# Designing an antibody Fv against YdaF

The target is the bacterial ribosomal N-acetyltransferase YdaF: MPVPVLETPQLCLYPLVPEDAPAVQALFPQWGIVRFLSDVVPWPYPADGAQRFICDVVQPDVAAGRGWYWSIRHKRQPADLIGVISLHDREDENRGFWIAPPWQRQGLATQACACVTAFWFEVLQKPRLRVYKAIDNVASVKISEHSGMRQIGMTDKRYVSGVLPTQVWEITREEWMQLH

The starting Fv, numbered sequentially along each chain, is: VH: QVQLQQSDAELVKPGASVKISCKASGYYYNFPLMHWVKQKPEQGLEWIGYILAFNGNAKYNEKFKGKATLTADKSSSTAYMQLNSLTSEDSAVYFCKMGRPHYWGQGTTLTVSS VL: DIVMTQSQKFMSTSLGNRVSVTCKASQNIKKGLAWFQQKPGQSPKTLIYSASKRHSGVPDRFTGSGSGTDFTLTINNVQSEDLAEYFCQQYYGDRLTFGGGTKLEIK

This is the structural model for those sequences.
Amino acid sequence: MPVPVLETPQLCLYPLVPEDAPAVQALFPQWGIVRFLSDVVPWPYPADGAQRFICDVVQPDVAAGRGWYWSIRHKRQPADLIGVISLHDREDENRGFWIAPPWQRQGLATQACACVTAFWFEVLQKPRLRVYKAIDNVASVKISEHSGMRQIGMTDKRYVSGVLPTQVWEITREEWMQLH
Amino acid sequence: QVQLQQSDAELVKPGASVKISCKASGYYYNFPLMHWVKQKPEQGLEWIGYILAFNGNAKYNEKFKGKATLTADKSSSTAYMQLNSLTSEDSAVYFCKMGRPHYWGQGTTLTVSS
Amino acid sequence: DIVMTQSQKFMSTSLGNRVSVTCKASQNIKKGLAWFQQKPGQSPKTLIYSASKRHSGVPDRFTGSGSGTDFTLTINNVQSEDLAEYFCQQYYGDRLTFGGGTKLEIK
Repeated sequence: MPVPVLETPQLCLYPLVPEDAPAVQALFPQWGIVRFLSDVVPWPYPADGAQRFICDVVQPDVAAGRGWYWSIRHKRQPADLIGVISLHDREDENRGFWIAPPWQRQGLATQACACVTAFWFEVLQKPRLRVYKAIDNVASVKISEHSGMRQIGMTDKRYVSGVLPTQVWEITREEWMQLH
Repeated sequence: QVQLQQSDAELVKPGASVKISCKASGYYYNFPLMHWVKQKPEQGLEWIGYILAFNGNAKYNEKFKGKATLTADKSSSTAYMQLNSLTSEDSAVYFCKMGRPHYWGQGTTLTVSS
Repeated sequence: DIVMTQSQKFMSTSLGNRVSVTCKASQNIKKGLAWFQQKPGQSPKTLIYSASKRHSGVPDRFTGSGSGTDFTLTINNVQSEDLAEYFCQQYYGDRLTFGGGTKLEIK
């Protein structure tokens, strides 16, 4: 199944494509974005890091049906990529996102997460969604709490900023359906 | 706010077919799951099925397989239900209902009369 | 199929009173239950979803409670506009099933 265009009240989510690499390269390598991302993100970020990510990670995942990746765009400025959100068909860490700092703290991450989570459960009919959230990533933790997810454990995880205590959050399809 | 606008009441003869529409507007994802429900006067409500407008996938109550066909036009945010081989037992009010958020259409009255 | 039962088909009350409408599910549906109101000749209006969450624009006097198999819709301070039929509906799985309805009359 190809990655579809999705909509929310304020956002368009377009499939992430190689033409997005310059915009990602311009925005993503900021400490405020990457410090709570997995240490698989190279730091310092290479000059071709976005191109490598899209061509070597995104496109193969999409082709294999293992992943779905979107550019996040505000409807008032749809030409401007402001972030990325993704879903991953694997045991853990099923959803990830980042939003460029000028667009943070406006409820946009919440909208994007709600949208792709609805896609995960209704269209893809996946049985559960798990996310890992560093305790210090307060904004991201609040998204999990307010969406009705349950904290199912704690672990340490390696982030760009180091090893941090991390909450594991889960919601099942049945839980999601009855809460919405 | 979500609104579901259904097509007008229909008066049809036995054996005919009818196609009822349900257009969604307001806040929603561009992949709403749309249910269809039958209500006869002084009788309960019956679930007919749903369609996921995003990809056209539908699920039916076994009772309505062969009677109802659900389709959708994603570009116009409109779901459709076609009812075939109509009999007097098909006379009812038919509702579309969005699964999430929980909104109902205004209903479409179908009268099958000879 | 999950059978939804509203044992009270008809209830009568006075303005300002408190009334409770009950609904039983034939199996555990956790919180996958909605309540809707239907006035004569009108379309349904969702009052409660997820057993206890008020839908947009629904007055505070409507409350829902319960989980699992036993559910209650409570209407406090009944108003004249509450003359209607009240239905429970499960959406625990992919299919919907409905209670038989409870008609509320205001004397």

All structures and effects here are computed, not measured, and each effect comes from comparing predicted interfaces.

## CDR-H1 and CDR-H2

Design 1. What does VH P32Y do to the starting Fv?

Prediction: The edit is predicted to be advantageous, and it becomes the baseline. Neither the proline nor the tyrosine keeps steady contact with the target, so the contacts do not explain the gain.

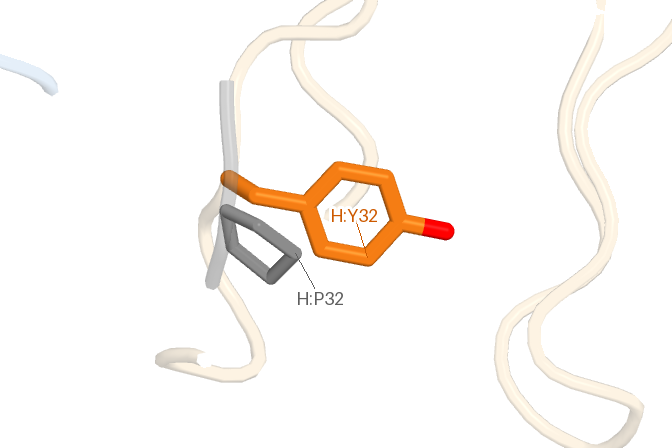
VH P32Y has no target residue near enough to draw; close-ups show old side chains in gray, new ones in orange and target residues in blue. Dashes in these pictures mark polar contacts in a single prediction; some don't hold up in repeat predictions, and the text doesn't count them.

Design 2. How do VH N30Y, VH F54Y and VL K31S fare together?

Prediction: The set is predicted to be strongly damaging, and the complex cannot be placed reliably. In the baseline, VH N30 hydrogen-bonds to the backbone of target V5, VH F54 rests against target M1, P4, F119 and V123, and the VL K31 backbone bonds to target Q178. No single edit can be blamed.

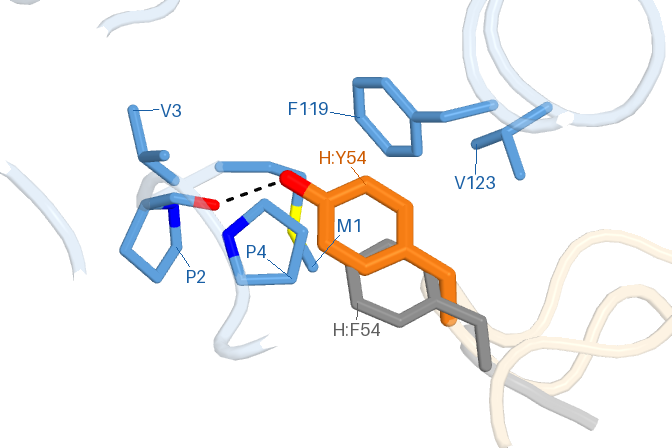
VH F54Y is shown with target M1, P2, V3, P4, F119 and V123.

Design 3. What follows from the larger side chains of VH Y27W, VH L33F and VL G32A?

Prediction: Heavy damage is predicted. VH F33 leans on target E122, which the leucine only grazed, while the other edits add no contact. VH F54 loses target M1, and VL Y91 loses its packing and hydrogen bond with target Q178, so the added bulk may disturb the fit elsewhere.

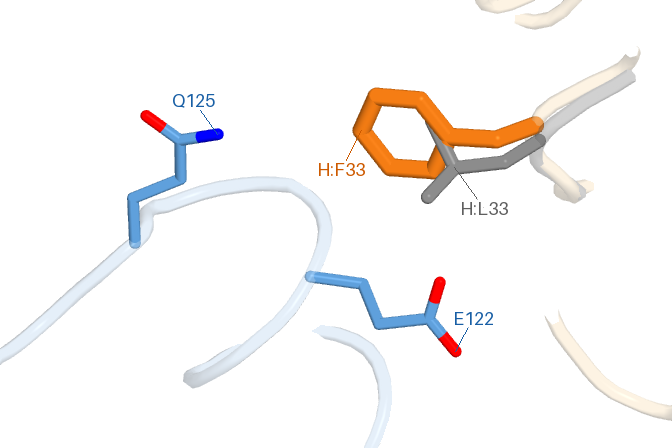
VH L33F is shown with target E122 and Q125.

Design 4. What is the effect of VH L52A alone?

Prediction: This edit is predicted to be very damaging. The leucine only brushes target E122 and V123, and alanine has no steady contact. The leucine may fill space or support its loop more than such light contact suggests.

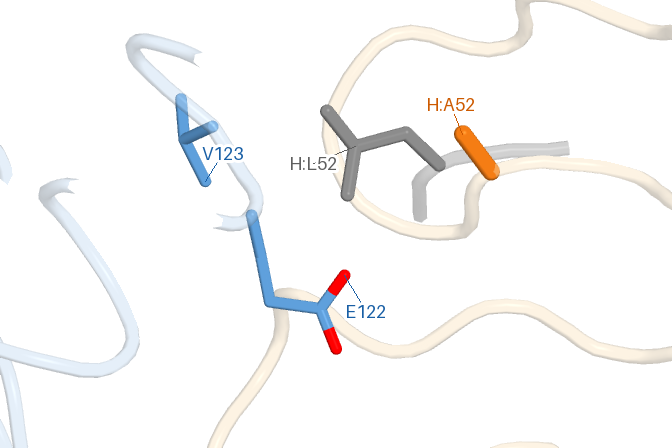
VH L52A is shown with target E122 and V123.

Design 5. And VH F54Y on its own?

Prediction: The added hydroxyl is predicted to be damaging. Tyrosine keeps the phenylalanine's hydrophobic partners and gains a hydrogen bond to the backbone of target P2. However, VL Y91 loses its hold on target Q178, which may outweigh the local gain in this background.

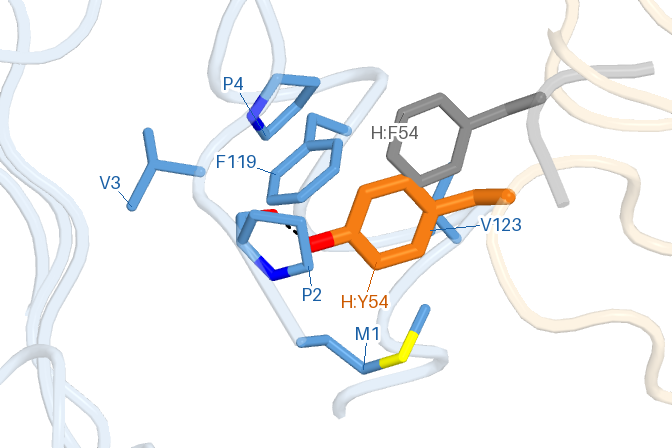
VH F54Y is shown with target M1, P2, V3, P4, F119 and V123.

## CDR-H3, VL and the target's C-terminus

Design 6. What happens with VH Y50F, VL K31G and VL Y91D?

Prediction: Together they are predicted to be severely damaging, leaving no dependable binding mode. In the baseline, VH Y50 grazes target Q125, the VL K31 backbone bonds to target Q178, and VL Y91 lies against Q178 and bonds to the backbones of target Q178 and H180. A short, charged aspartate may replace that ring poorly, though it is not tested alone.

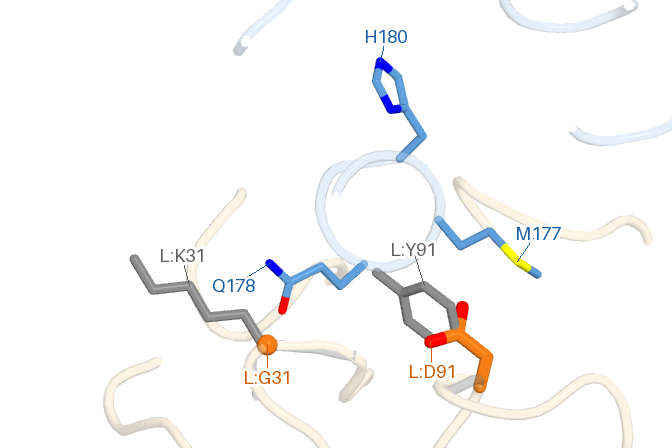
VL Y91D and VL K31G are overlaid on the baseline pose, with target M177, Q178 and H180.

Design 7. How does the Fv respond to VH R100I, VL K31R and VL Y49L?

Prediction: The combination is predicted to be highly damaging, and its placement is uncertain. Baseline VH R100 forms a salt bridge with target E122 and lies along target W176, M177 and H180. VL Y49, in the framework, also meets H180, and VL K31 bonds to target Q178. Isoleucine cannot pair with a glutamate, which is one possible cause.

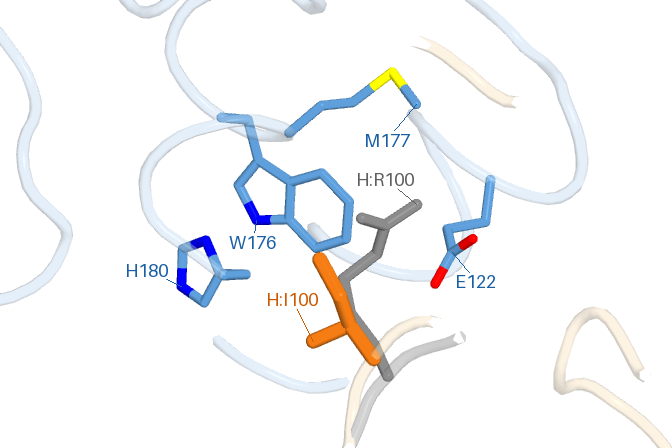
VH R100I is overlaid on the baseline pose, with target E122, W176, M177 and H180.

Design 8. What comes of VH Y28T, VH G99R and VL Y92L?

Prediction: These edits are predicted to be advantageous, and all enter the baseline. Where glycine had no steady contact, VH R99 forms a salt bridge with target E122, touches target M177 and bonds to the backbone of target H180. VL L92 sits closer against target E174 than the tyrosine did, and VH T28 newly skims target E7 and T8. The arginine looks important, but this design cannot divide the credit.

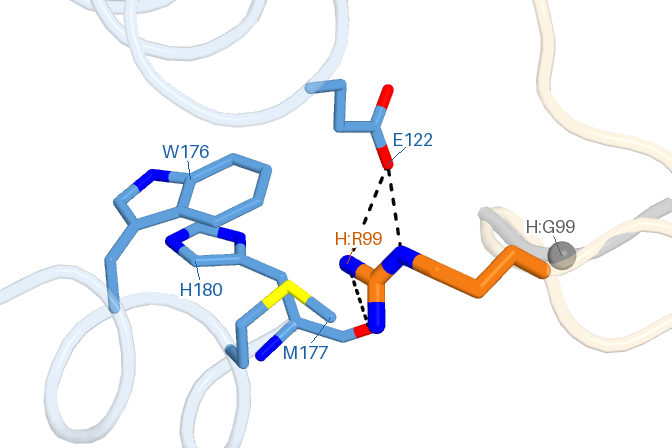
VH G99R is shown with target E122, W176, M177 and H180.

Design 9. What do VH R100H, VL K31P and VL D94Q do?

Prediction: A very damaging effect is predicted, with no trustworthy arrangement of the complex. The baseline has salt bridges from VH R100 to target E122 and from VL D94 to target R173, and mostly neutral replacements would give these up. Proline also lacks a backbone NH and could upset the bond from VL position 31 to target Q178.

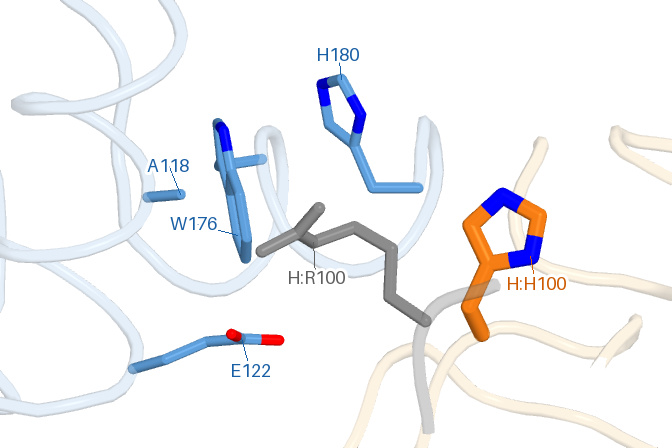
VH R100H is overlaid on the baseline pose, with target A118, E122, W176 and H180.

## The flanking loops of VH and VL

Design 10. What is the result of VH Y29A, VL G32S and VL S50A?

Prediction: The design is predicted to be strongly damaging. VH Y29 covers target T8, C115 and A118, and alanine loses them all. VL A50 still touches target L179 but lacks the serine's hydrogen bond to the backbone of target Q178. Closer contact between VL S32 and Q178 apparently cannot compensate.

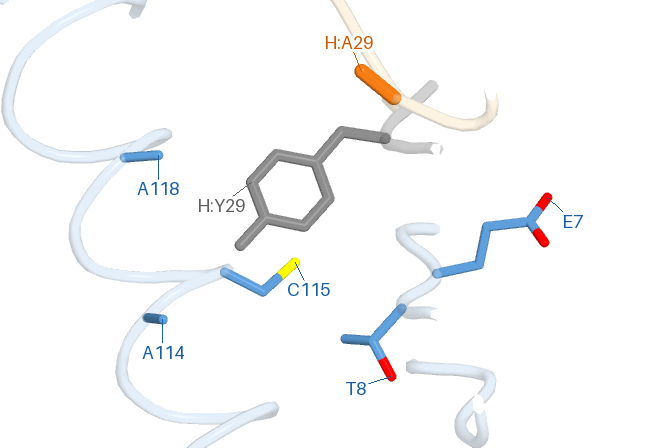
VH Y29A is shown with target E7, T8, A114, C115 and A118.

Design 11. How do VH T28G, VH L52V and VL S50L compare with the baseline?

Prediction: They are predicted to be severely damaging. VH position 28 still makes only glancing contacts. VH V52 keeps target V123 but loses E122, and VL L50 keeps target L179 but cannot bond to the Q178 backbone. VH H102 also releases target H180, and VL K30 loses its salt bridge with target E174. As in design 4, shortening VH L52 may contribute.

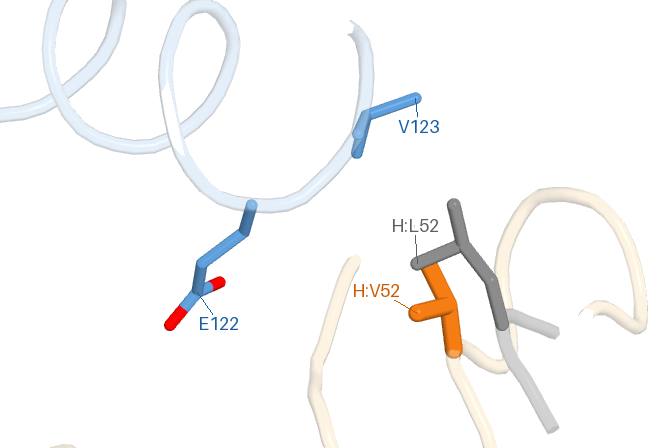
VH L52V is shown with target E122 and V123.

Design 12. What about VL K31D, VL S50Y and VL Y91F?

Prediction: Major damage is predicted. All the edited positions lose their hydrogen bonds to target Q178, although VL Y50 lies against target Q178 and L179. VL F91 only skims target M177 and Q178, where tyrosine fitted closely, and VH R99 loses its salt bridge with target E122. Added bulk seems a poor substitute for these polar links.

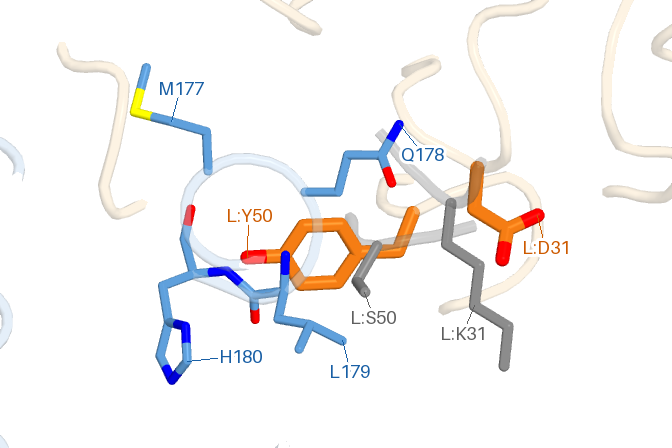
VL S50Y and VL K31D are shown with target M177, Q178, L179 and H180.

Design 13. Where do VH Y50L, VH F54I and VL G32D lead?

Prediction: This set is predicted to be highly damaging, and the Fv shifts on the target. VH L50 lacks the tyrosine's hydrogen bond to target Q125, and VL D32 loses the glycine's light touch on target Q178. VH I54 keeps target P4 but loses F119 and V123, suggesting that this hydrophobic patch prefers a ring.

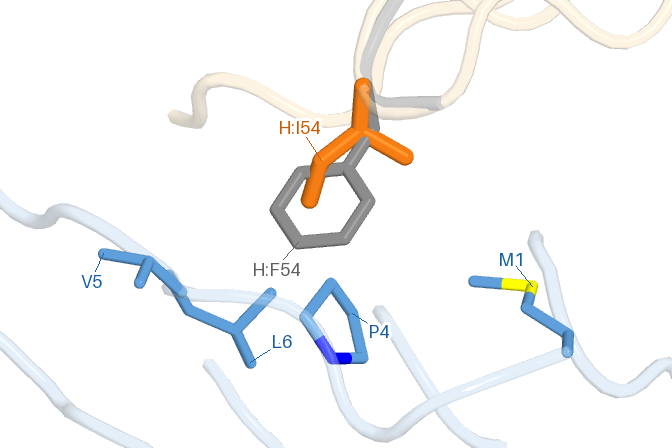
VH F54I is shown with target M1, P4, V5 and L6, the baseline binder overlaid on the new pose.

## Around target E122 and H180

Design 14. What does VH L33P do by itself?

Prediction: Proline here is predicted to be very damaging. It meets target E122, which the leucine does not steadily reach in this baseline. But VH N30 loses target L6 and its hydrogen bonds to the backbones of target V5 and E7, perhaps because proline reshapes CDR-H1.

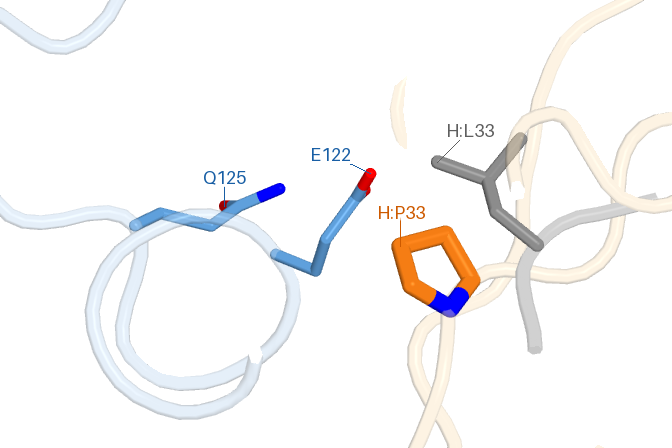
VH L33P is shown with target E122 and Q125.

Design 15. What happens when VH L33P, VH F54Y and VH R100Y are combined?

Prediction: The combination is predicted to be advantageous and becomes the baseline. VH Y54 trades target P4 for M1, P2 and L124, keeps F119 and V123, and hydrogen-bonds to target W68 and the P2 backbone. VH Y100 gives up the arginine's salt bridge but lies against target A118, E122, W176 and H180. VH P33 and Y32 gain contact with target E122, while VH Y29 loses target T8 and C115. Since L33P and F54Y were each damaging alone in earlier baselines, either the edits cooperate or R100Y outweighs their cost.

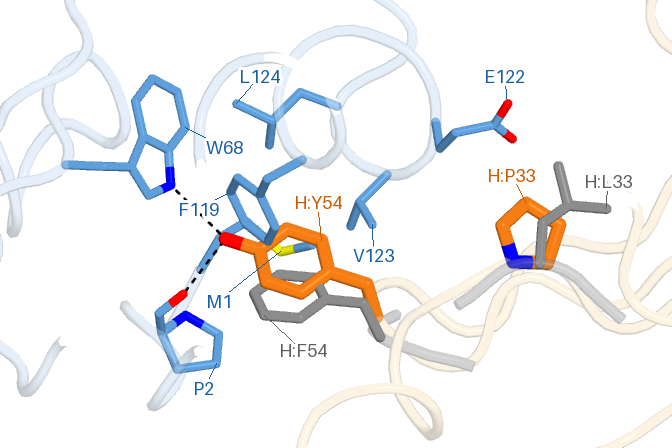
VH F54Y and VH L33P are shown with target M1, P2, W68, F119, E122, V123 and L124, the previous binder overlaid on the new pose.

Design 16. What is the effect of VH R99G?

Prediction: Restoring glycine is predicted to be severely damaging, and the complex has no reliable placement. The edit removes the salt bridge with target E122 and the hydrogen bonds to the backbones of target M177 and H180. Earlier baselines with glycine here still had VH R100, so this site probably needs at least one arginine.

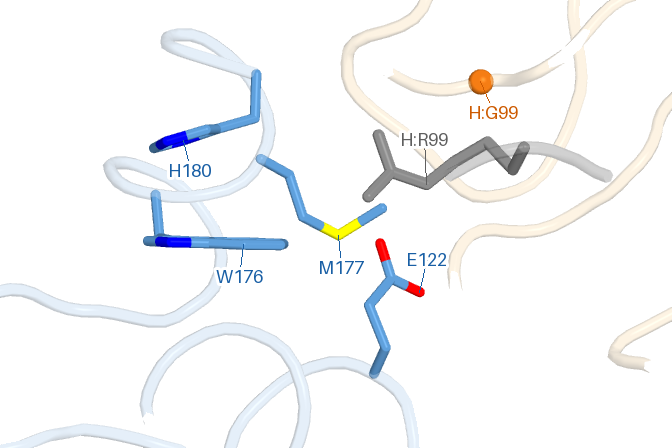
VH R99G is shown with target E122, W176, M177 and H180.

Design 17. How does VL Y91M fare?

Prediction: Methionine is predicted to be tolerated, with little net change, so the baseline keeps tyrosine. It preserves contact with target H180 and adds Q178, while VL K30 loses its salt bridge with target E174. These changes may roughly cancel.

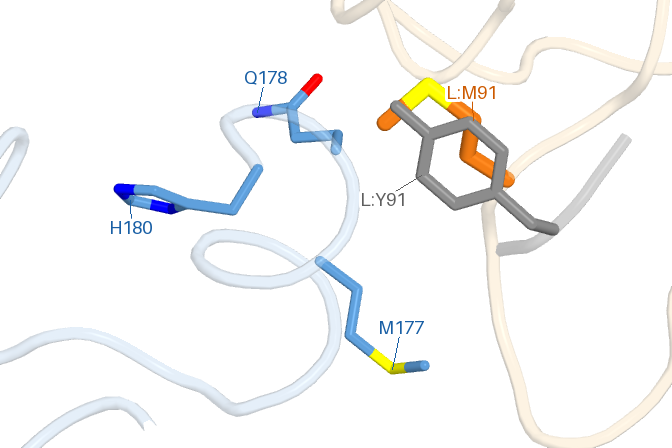
VL Y91M is shown with target M177, Q178 and H180.

## The whole interface

Design 15 is the best overall, with a confidently modelled interface and a large predicted advantage over the start. It carries VH Y28T, P32Y, L33P, F54Y, G99R and R100Y, plus VL Y92L.

Its sequence is: VH: QVQLQQSDAELVKPGASVKISCKASGYTYNFYPMHWVKQKPEQGLEWIGYILAYNGNAKYNEKFKGKATLTADKSSSTAYMQLNSLTSEDSAVYFCKMRYPHYWGQGTTLTVSS VL: DIVMTQSQKFMSTSLGNRVSVTCKASQNIKKGLAWFQQKPGQSPKTLIYSASKRHSGVPDRFTGSGSGTDFTLTINNVQSEDLAEYFCQQYLGDRLTFGGGTKLEIK

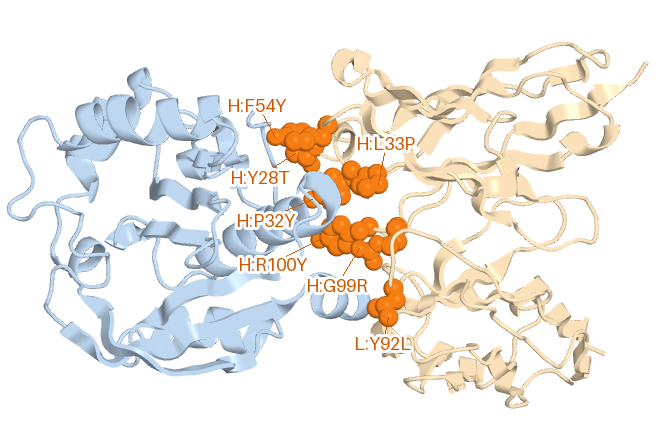
The final complex shows the target in pale blue, the binder in pale orange and side chains that differ from the start as orange spheres.

The predictions favor an arginine at VH 99, linking target E122 to the C-terminal backbone. They also favor aromatic cover for the hydrophobic surface around target A118, F119, V123 and W176, supplied by VH F31, Y32, Y54 and Y100, with a full-length leucine at VH 52. VH Y54 and P33 are favored only together with Y100.

At the target's C-terminus, the favored designs keep hydrogen bonds to target Q178, L179 and H180 through the VL K31 backbone, VL S50, VL K53 and VH H102. VL K30 and D94 complement the charges of target E174 and R173, and VL 91 accepts tyrosine or methionine.

The predictions argue against shortening VH L52 or leaving target E122 without an arginine. Less certainly, since those edits came in groups, they disfavor removing the ring at VH 54 or replacing the small hydrogen-bonding serine at VL 50.